Target, a Nitrosopumilus output domain-containing protein from Archaea: MIRYTNNDLLHKALVCLAIETALIEIGKPVYDKVLNDLFEKYHCYLTDCYEHPEYLNEVLRGLYGNSHEVIVKSIKKQLEEFSYKKPVERFLQAISQ

Starting binder, a nanobody: DVQLVESGGGLVQPGGSLRLSCAASGDRSSPNLMGWYRQAPGKQRELVATITLREPIVYADSVKGRFTISRDNAKNTVYLQMNSLRPEDTAVYYCNALRRDENGKRRAYWGQGTLVTVSS

In silico complex, binder last:
């Protein structure tokens, strides 16, 4: 019988994938700009957004204003299969502010 | 369907190194998320490392600084470089891939595993 352990690490990996996928679907320049701003403003990487969703929210709002909601919706779609998991739900709520 | 074949396991002394490989076949491209899990005797399977197409990389705390995951997308292969091995790293190591199927739902694929034994 095979069971996953370290569910928090799996949720972190899935969140990182969701962010990456959503940004790349818009375009590589968008992906690069978001990652660059995360590093310049917060000295963090994409993998840190799981623990610091507020950094991602701030960067997206700063770059795209009200249009950041389109990006948030795309991230939610990537994670919909896991949105019932509390850590994923908390992440999604935090980036929706 | 995707088939995953691990290789590179074996017996190694503490402090030694091994490199695991996982070749994906039956599929021309890029599972969105690939990774390594391990299961030691009497324990549950645990995540060791994951990698996406554009490298956000997640590691278990117990292996950070010692293990490095990488992938070669041209070969459809993921690697786990394991350095400074310890007896507690003894486990069967499984390759994992997540892909979206034709309906857009993520499906998990697993290899058969490769045994790593760290002992003198």
């Amino acid at each position: 019988m095979i069971r996953y352990t370290n569910n928090d690490l799996l949720h972190k990996a899935l969140v990182c994938l969701a962010i990456e996928t959503a940004l790349i679907e818009i375009g590589k320049p968008v992906y690069d700009k978001v990652l660059n701003d995360l590093f310049e403003k917060y000295h963090c990487y994409l993998t840190d957004c799981y623990e610091h969703p507020e950094y991602l929210n701030e960067v997206l709002r700063g770059l795209y204003g009200n249009s950041h909601e389109v990006i948030v919706k795309s991230i939610k779609k990537q994670l919909e299969e896991f949105s019932y998991k509390k850590p994923v739900e908390r992440f999604l709520q935090a980036i929706s502010q | 369907d995707v088939q995953l074949v691990e290789s590179g396991g074996g017996l190694v002394q503490p402090g030694g190194s091994l490199r695991l490989s996982c070749a994906a076949s039956g599929d021309r491209s890029s599972p969105n998320l690939m990774g390594w899990y391990r299961q030691a005797p009497g324990k549950q399977r645990e995540l060791v490392a994951t990698i996406t197409l554009r490298e956000p990389i997640v590691y278990a705390d117990s292996v950070k600084g010692r293990f490095t995951i990488s992938r070669d997308n041209a070969k459809n292969t993921v690697y786990l470089q394991m350095n400074s091995l310890r007896p507690e790293d003894t486990a069967v190591y499984y390759c994992n891939a997540l892909r979206r199927d034709e309906n857009g739902k993520r499906r998990a694929y697993w290899g058969q595993g490769t045994l790593v034994t760290v002992s003198s």

The site is mostly helical. It offers a nonpolar stretch at Leu9, Ala13 and Leu17, followed by the acidic Glu20 and then Ile24 and Tyr31, with Gln78 and Glu81 contributed by the far end of the chain. The starting binder covers the nonpolar stretch with Leu33 of CDR1, framework Leu47, and Thr50, Thr52 and Val58 of CDR2. In CDR3, Arg100 and Arg106 reach Gln78 and Glu81. Numbering is sequential along each chain and follows no antibody scheme.

All structures and binding effects here are computed, not measured at the bench. Each round makes substitutions in the best design so far, called the template, and is compared with it.

## Round 1: positions 33 and 58

With proline in place of Leu33 and glutamine in place of Val58, the binder ranks worse. The original residues cover nonpolar surface on the target, Leu33 at Ala13 and Leu17, and Val58 at Leu9, Lys12 and Ala13. The variant has no reliable modelled position. Proline may distort CDR1, and polar glutamine may suit this surface poorly, but their effects cannot be separated. Neither is kept.

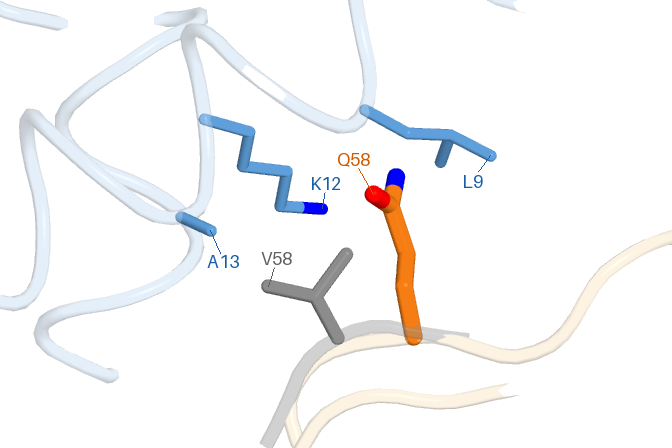
Glutamine in place of Val58 beside target Leu9, Lys12 and Ala13, with the old side chain gray, the new one orange and the target's residues blue. Only one of the repeated predictions is pictured each time, with dashes for its possible hydrogen bonds; the text follows the consensus of the predictions, so the two can differ.

## Round 2: position 54

Asparagine in place of Arg54, in CDR2, is predicted to improve binding. Arginine lies against target Ile24 and Tyr31, whereas the shorter asparagine only grazes Glu20. The contacts do not explain the gain, though a long, flexible side chain can be costly to hold still. Asn54 joins the template.

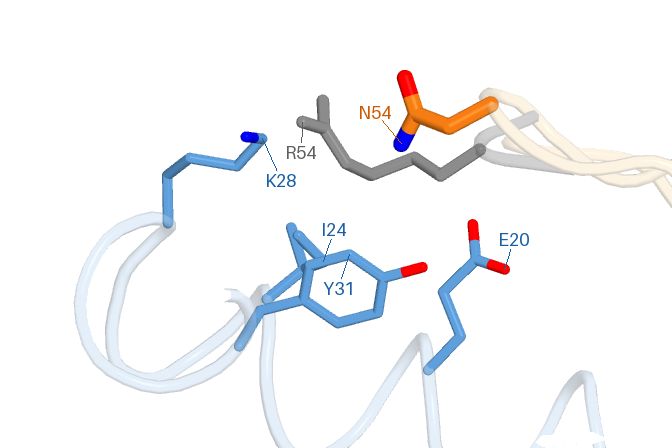
Asparagine in place of Arg54, with target Glu20, Ile24, Lys28 and Tyr31.

## Round 3: positions 52 and 53

Predicted binding is far weaker with asparagine in place of Thr52 and histidine in place of Leu53. Threonine, which has both a methyl and a hydroxyl, rests against target Leu17 and Glu20 and hydrogen-bonds to the latter. Leu53 only brushes Glu20. The variant cannot be placed with confidence. Losing Thr52 is the likelier cause, but the pair is tested together, and both substitutions are dropped.

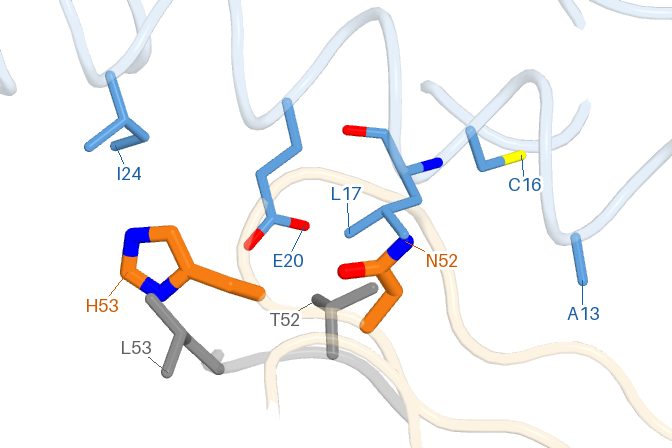
Asparagine in place of Thr52 and histidine in place of Leu53, laid onto the template's pose near target Ala13, Cys16, Leu17, Glu20 and Ile24.

## Round 4: position 54

Aspartate in place of Asn54 is expected to reduce affinity sharply. Asparagine sits at the edge of target Glu20, and the variant yields no dependable pose. The two side chains are almost the same shape, which points to charge: aspartate would bring one carboxylate toward another while giving up a hydrogen-bond donor. Asn54 stays.

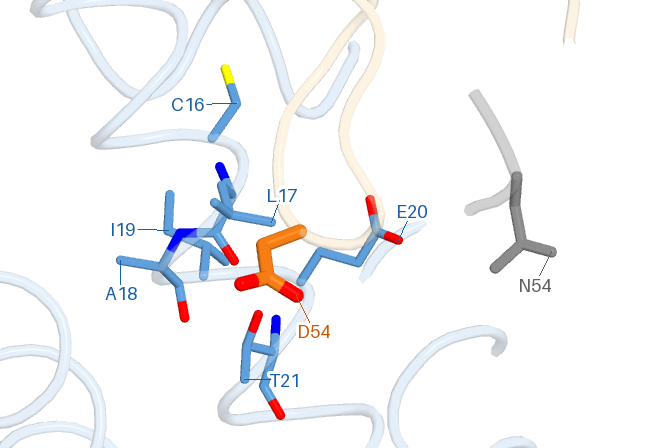
Aspartate in place of Asn54, laid onto the template's pose beside target Cys16 through Thr21.

## Round 5: positions 54 and 55

Tyrosine in place of Asn54 and tryptophan in place of Glu55 leave the ranking about the same. Tyr54 makes a backbone hydrogen bond with target Glu20 and lies against Glu20, Ile24, Lys28 and Tyr31. Position 55 remains peripheral, trading a light touch on Tyr31 for one on Glu20. There is room for rings here, but the wider contact brings no net gain, and the template is unchanged.

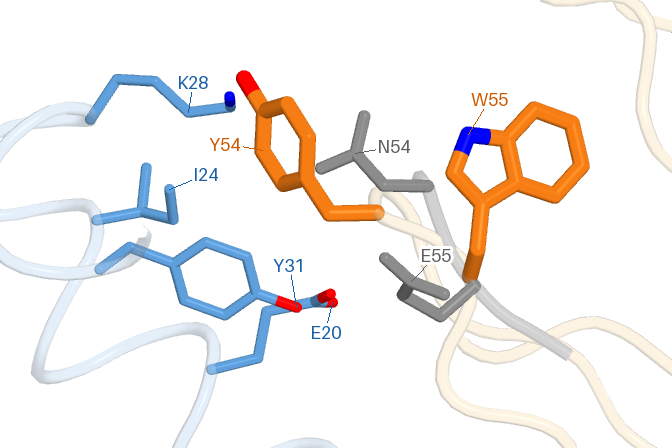
Tyrosine in place of Asn54 and tryptophan in place of Glu55, with target Glu20, Ile24, Lys28 and Tyr31.

## Round 6: position 108

The modelled interaction gets stronger with aspartate in place of Ala108, in CDR3. Neither residue has a lasting contact with the target, although binder Pro56 now settles against target Glu20. The effect is presumably indirect, perhaps through the shape of CDR3, and the contacts leave it unexplained. Asp108 is carried forward.

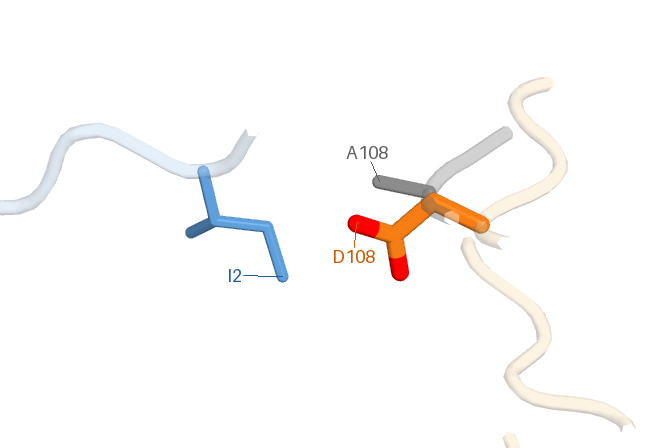
Aspartate in place of Ala108, with target Ile2.

## Round 7: position 56

With tyrosine in place of Pro56, in CDR2, the design ranks far worse. The compact proline fits against target Glu20, while the tyrosine variant finds no convincing pose. A large, rigid ring may be too much for this spot, and it is rejected.

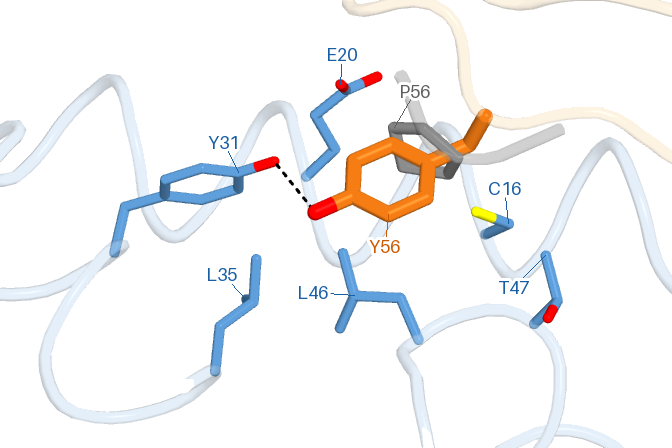
Tyrosine in place of Pro56, among target Cys16, Glu20, Tyr31, Leu35, Leu46 and Thr47.

## Round 8: position 32

Phenylalanine in place of Asn32, in CDR1, is predicted to impair binding severely. Asparagine lies against target Leu17, and after the substitution the binder's position is uncertain. A leucine might seem a natural partner for phenylalanine, but the ring may crowd the interface or disturb the loop. The template keeps Asn32.

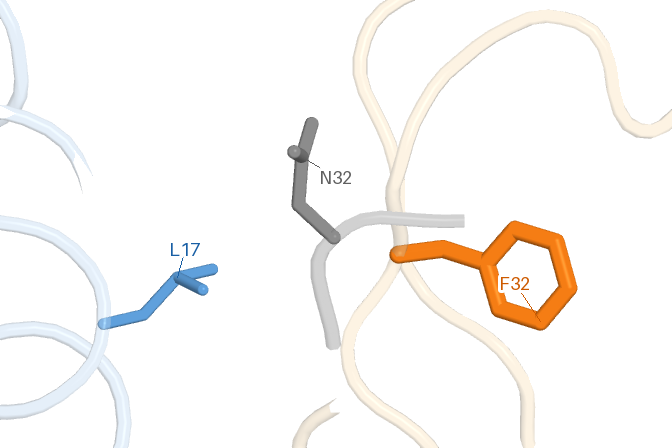
Phenylalanine in place of Asn32, beside target Leu17.

## Round 9: position 56

Threonine in place of Pro56 makes predicted binding far stronger. Proline rests on target Glu20 but cannot donate a hydrogen bond. Threonine forms one with Glu20 and also packs against Cys16. The likely advantage is a side chain small enough to fit that also gives the carboxylate a polar partner. Thr56 enters the template.

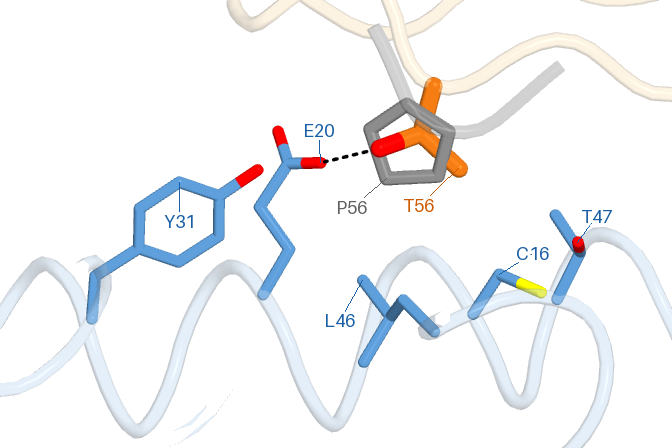
Threonine in place of Pro56, with target Cys16, Glu20, Tyr31, Leu46 and Thr47.

## Round 10: position 104

Tyrosine in place of Gly104, in CDR3, leaves predicted binding essentially unchanged. Glycine only skims target Glu81, while tyrosine hydrogen-bonds to Glu25 and lies along Lys77 and Gln78. Meanwhile, binder Arg100 loses its salt bridge to Glu81. Gain and loss may cancel, and the substitution is not adopted.

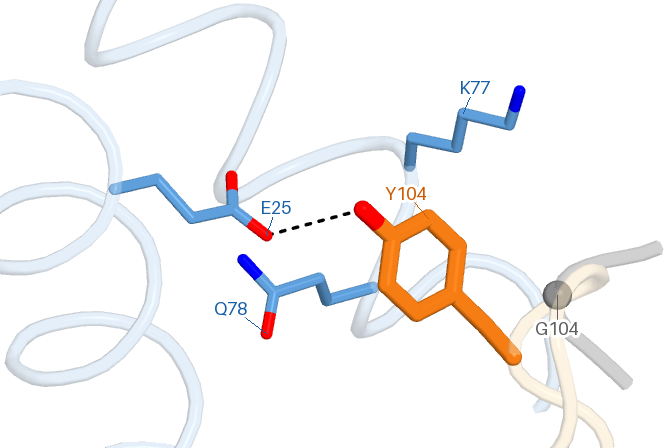
Tyrosine in place of Gly104, with target Glu25, Lys77 and Gln78.

## Round 11: position 50

The modelled interaction weakens with tyrosine in place of Thr50. Tyrosine keeps threonine's contact with target Ala13 and adds Leu10, but the backbone hydrogen bond between binder Leu47 and target Asn6 disappears. The larger ring may wedge the neighbouring framework away from the target. Thr50 remains.

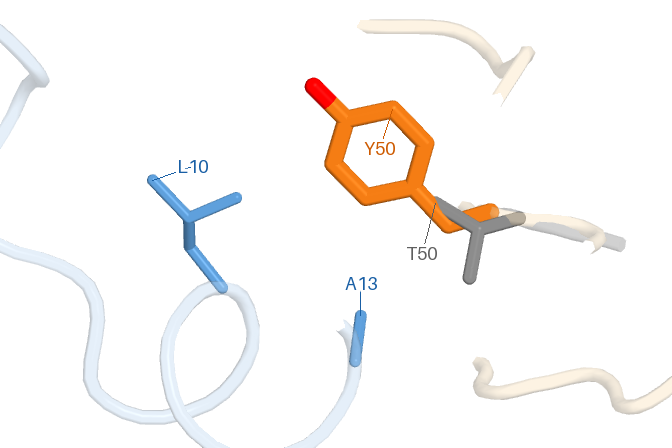
Tyrosine in place of Thr50, against target Leu10 and Ala13.

## Round 12: positions 56 and 59

With glutamate in place of Thr56 and serine in place of Tyr59, the design ranks about level with the template. Glu56 retains target Cys16, reaches Leu46 and hydrogen-bonds to Tyr31, and binder Asn54 also gains contact with Tyr31. However, threonine's hydrogen bond to Glu20 gives way to two negative charges close together, which may offset these gains. Position 59 only grazes target Leu9 either way. Neither substitution is retained.

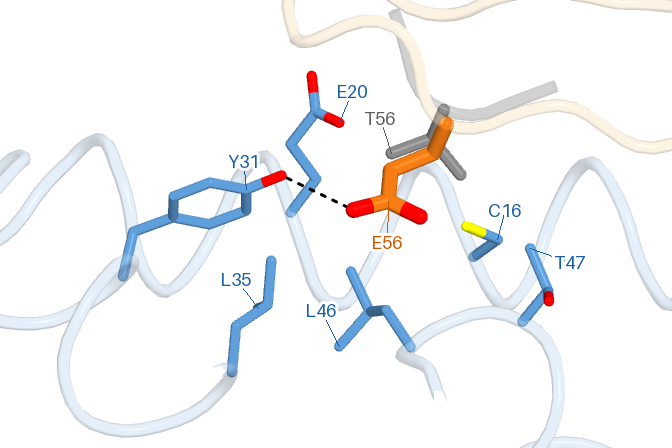
Glutamate in place of Thr56, with target Cys16, Glu20, Tyr31, Leu35, Leu46 and Thr47.

## Round 13: positions 56 and 100

Proline in place of Thr56 and phenylalanine in place of Arg100 are together expected to reduce affinity greatly. Proline still meets target Cys16 but loses the hydrogen bond to Glu20. Phenylalanine lies on Leu17, giving up arginine's hydrogen bond to the Gln78 backbone and its salt bridge to Glu81. Binder Asn54 picks up contact with target Tyr31. Round 9 already shows a large gap between proline and threonine, so the cost of losing Arg100 is unclear. Both substitutions are discarded.

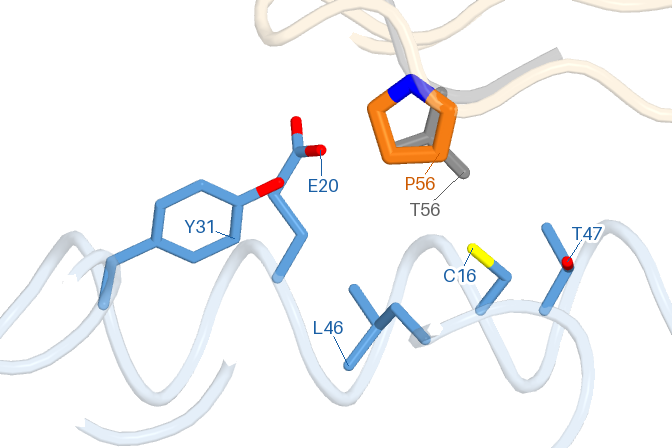
Proline in place of Thr56, with target Cys16, Glu20, Tyr31, Leu46 and Thr47.

## Round 14: position 52

Histidine in place of Thr52 ranks far worse. Threonine packs against target Leu17 and Glu20 and hydrogen-bonds to Glu20, whereas the variant has no trustworthy pose. Histidine can also donate a hydrogen bond, so size and shape are probably what matter, a reading consistent with round 3. Thr52 stays.

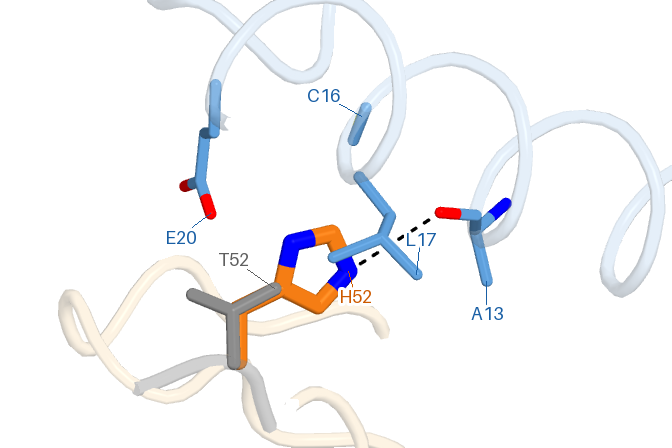
Histidine in place of Thr52, near target Ala13, Cys16, Leu17 and Glu20.

## Round 15: position 54

Phenylalanine in place of Asn54 has little effect on predicted binding. In the current template, Asn54 lies against target Glu20 and Ile24, with both backbone and side-chain hydrogen bonds to Glu20. Phenylalanine preserves the packing and the backbone bond. The side-chain bond therefore seems dispensable, or is offset by the ring's nonpolar surface. Asn54 is retained.

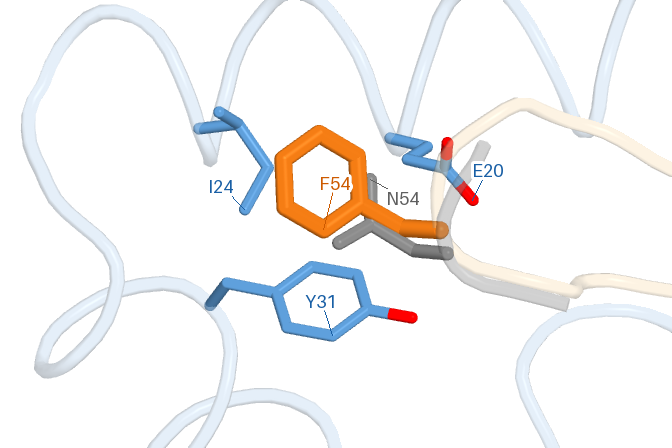
Phenylalanine in place of Asn54, with target Glu20, Ile24 and Tyr31.

## Round 16: positions 56 and 59

Asparagine in place of Thr56 and valine in place of Tyr59 are predicted to improve binding. Asn56 keeps the contact with target Cys16 and the hydrogen bond to Glu20, while adding packing on Leu46 and a hydrogen bond to Tyr31. Binder Asn54 gains contact with target Tyr31, and binder Val58 with target Thr47. Val59, like the tyrosine before it, hardly reaches Leu9. The neutral amide plausibly offers glutamate's reach without its repulsion, though neither substitution is tested alone. Both are kept.

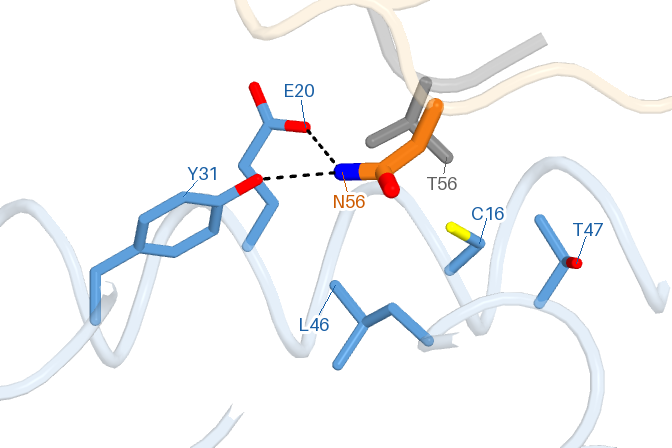
Asparagine in place of Thr56, with target Cys16, Glu20, Tyr31, Leu46 and Thr47.

## The final design

The best design overall carries Asn54, Asn56, Val59 and Asp108. It ranks far better than the start, and its interface is predicted with confidence.

Final sequence: DVQLVESGGGLVQPGGSLRLSCAASGDRSSPNLMGWYRQAPGKQRELVATITLNENIVVADSVKGRFTISRDNAKNTVYLQMNSLRPEDTAVYYCNALRRDENGKRRDYWGQGTLVTVSS

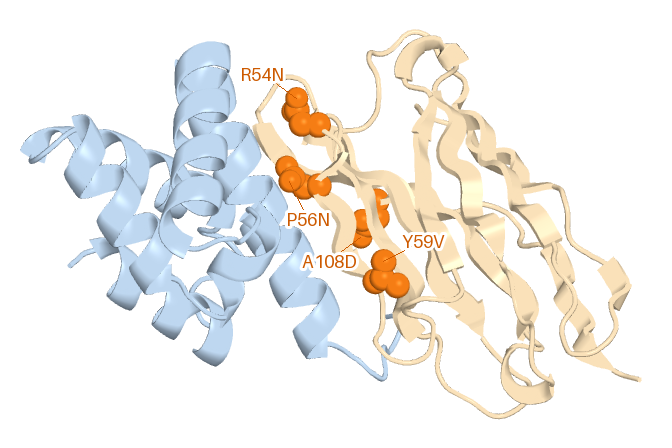
The whole final complex, with the target pale blue, the binder pale orange and the side chains that differ from the start as orange spheres.

## What the target wants

The predictions favor compact, neutral hydrogen-bonding residues around target Glu20: threonine at binder position 52, and threonine or asparagine at 56, where asparagine, tested alongside Val59, also reaches Tyr31. Position 54 is more permissive, with asparagine and aromatic residues ranking alike and arginine lower.

Binder Asn32, Leu33, Leu47, Thr50 and Val58 cover the target's nonpolar stretch from Leu9 to Leu17, and the predictions favor leaving this close fit intact. Framework residues Tyr37, Gln44, Arg45 and Trp110 meet target Tyr4 and Thr5. In CDR3, Arg100 hydrogen-bonds to target Gln78 and Arg106 pairs with Glu81, although neither arginine is tested alone. Asp108 is favored without any steady contact.

The predictions argue against aspartate at 54, proline at 56, and the rings tried at 32, 50, 52 and 56. They also suggest that extra contact is of little use when it costs an existing polar interaction.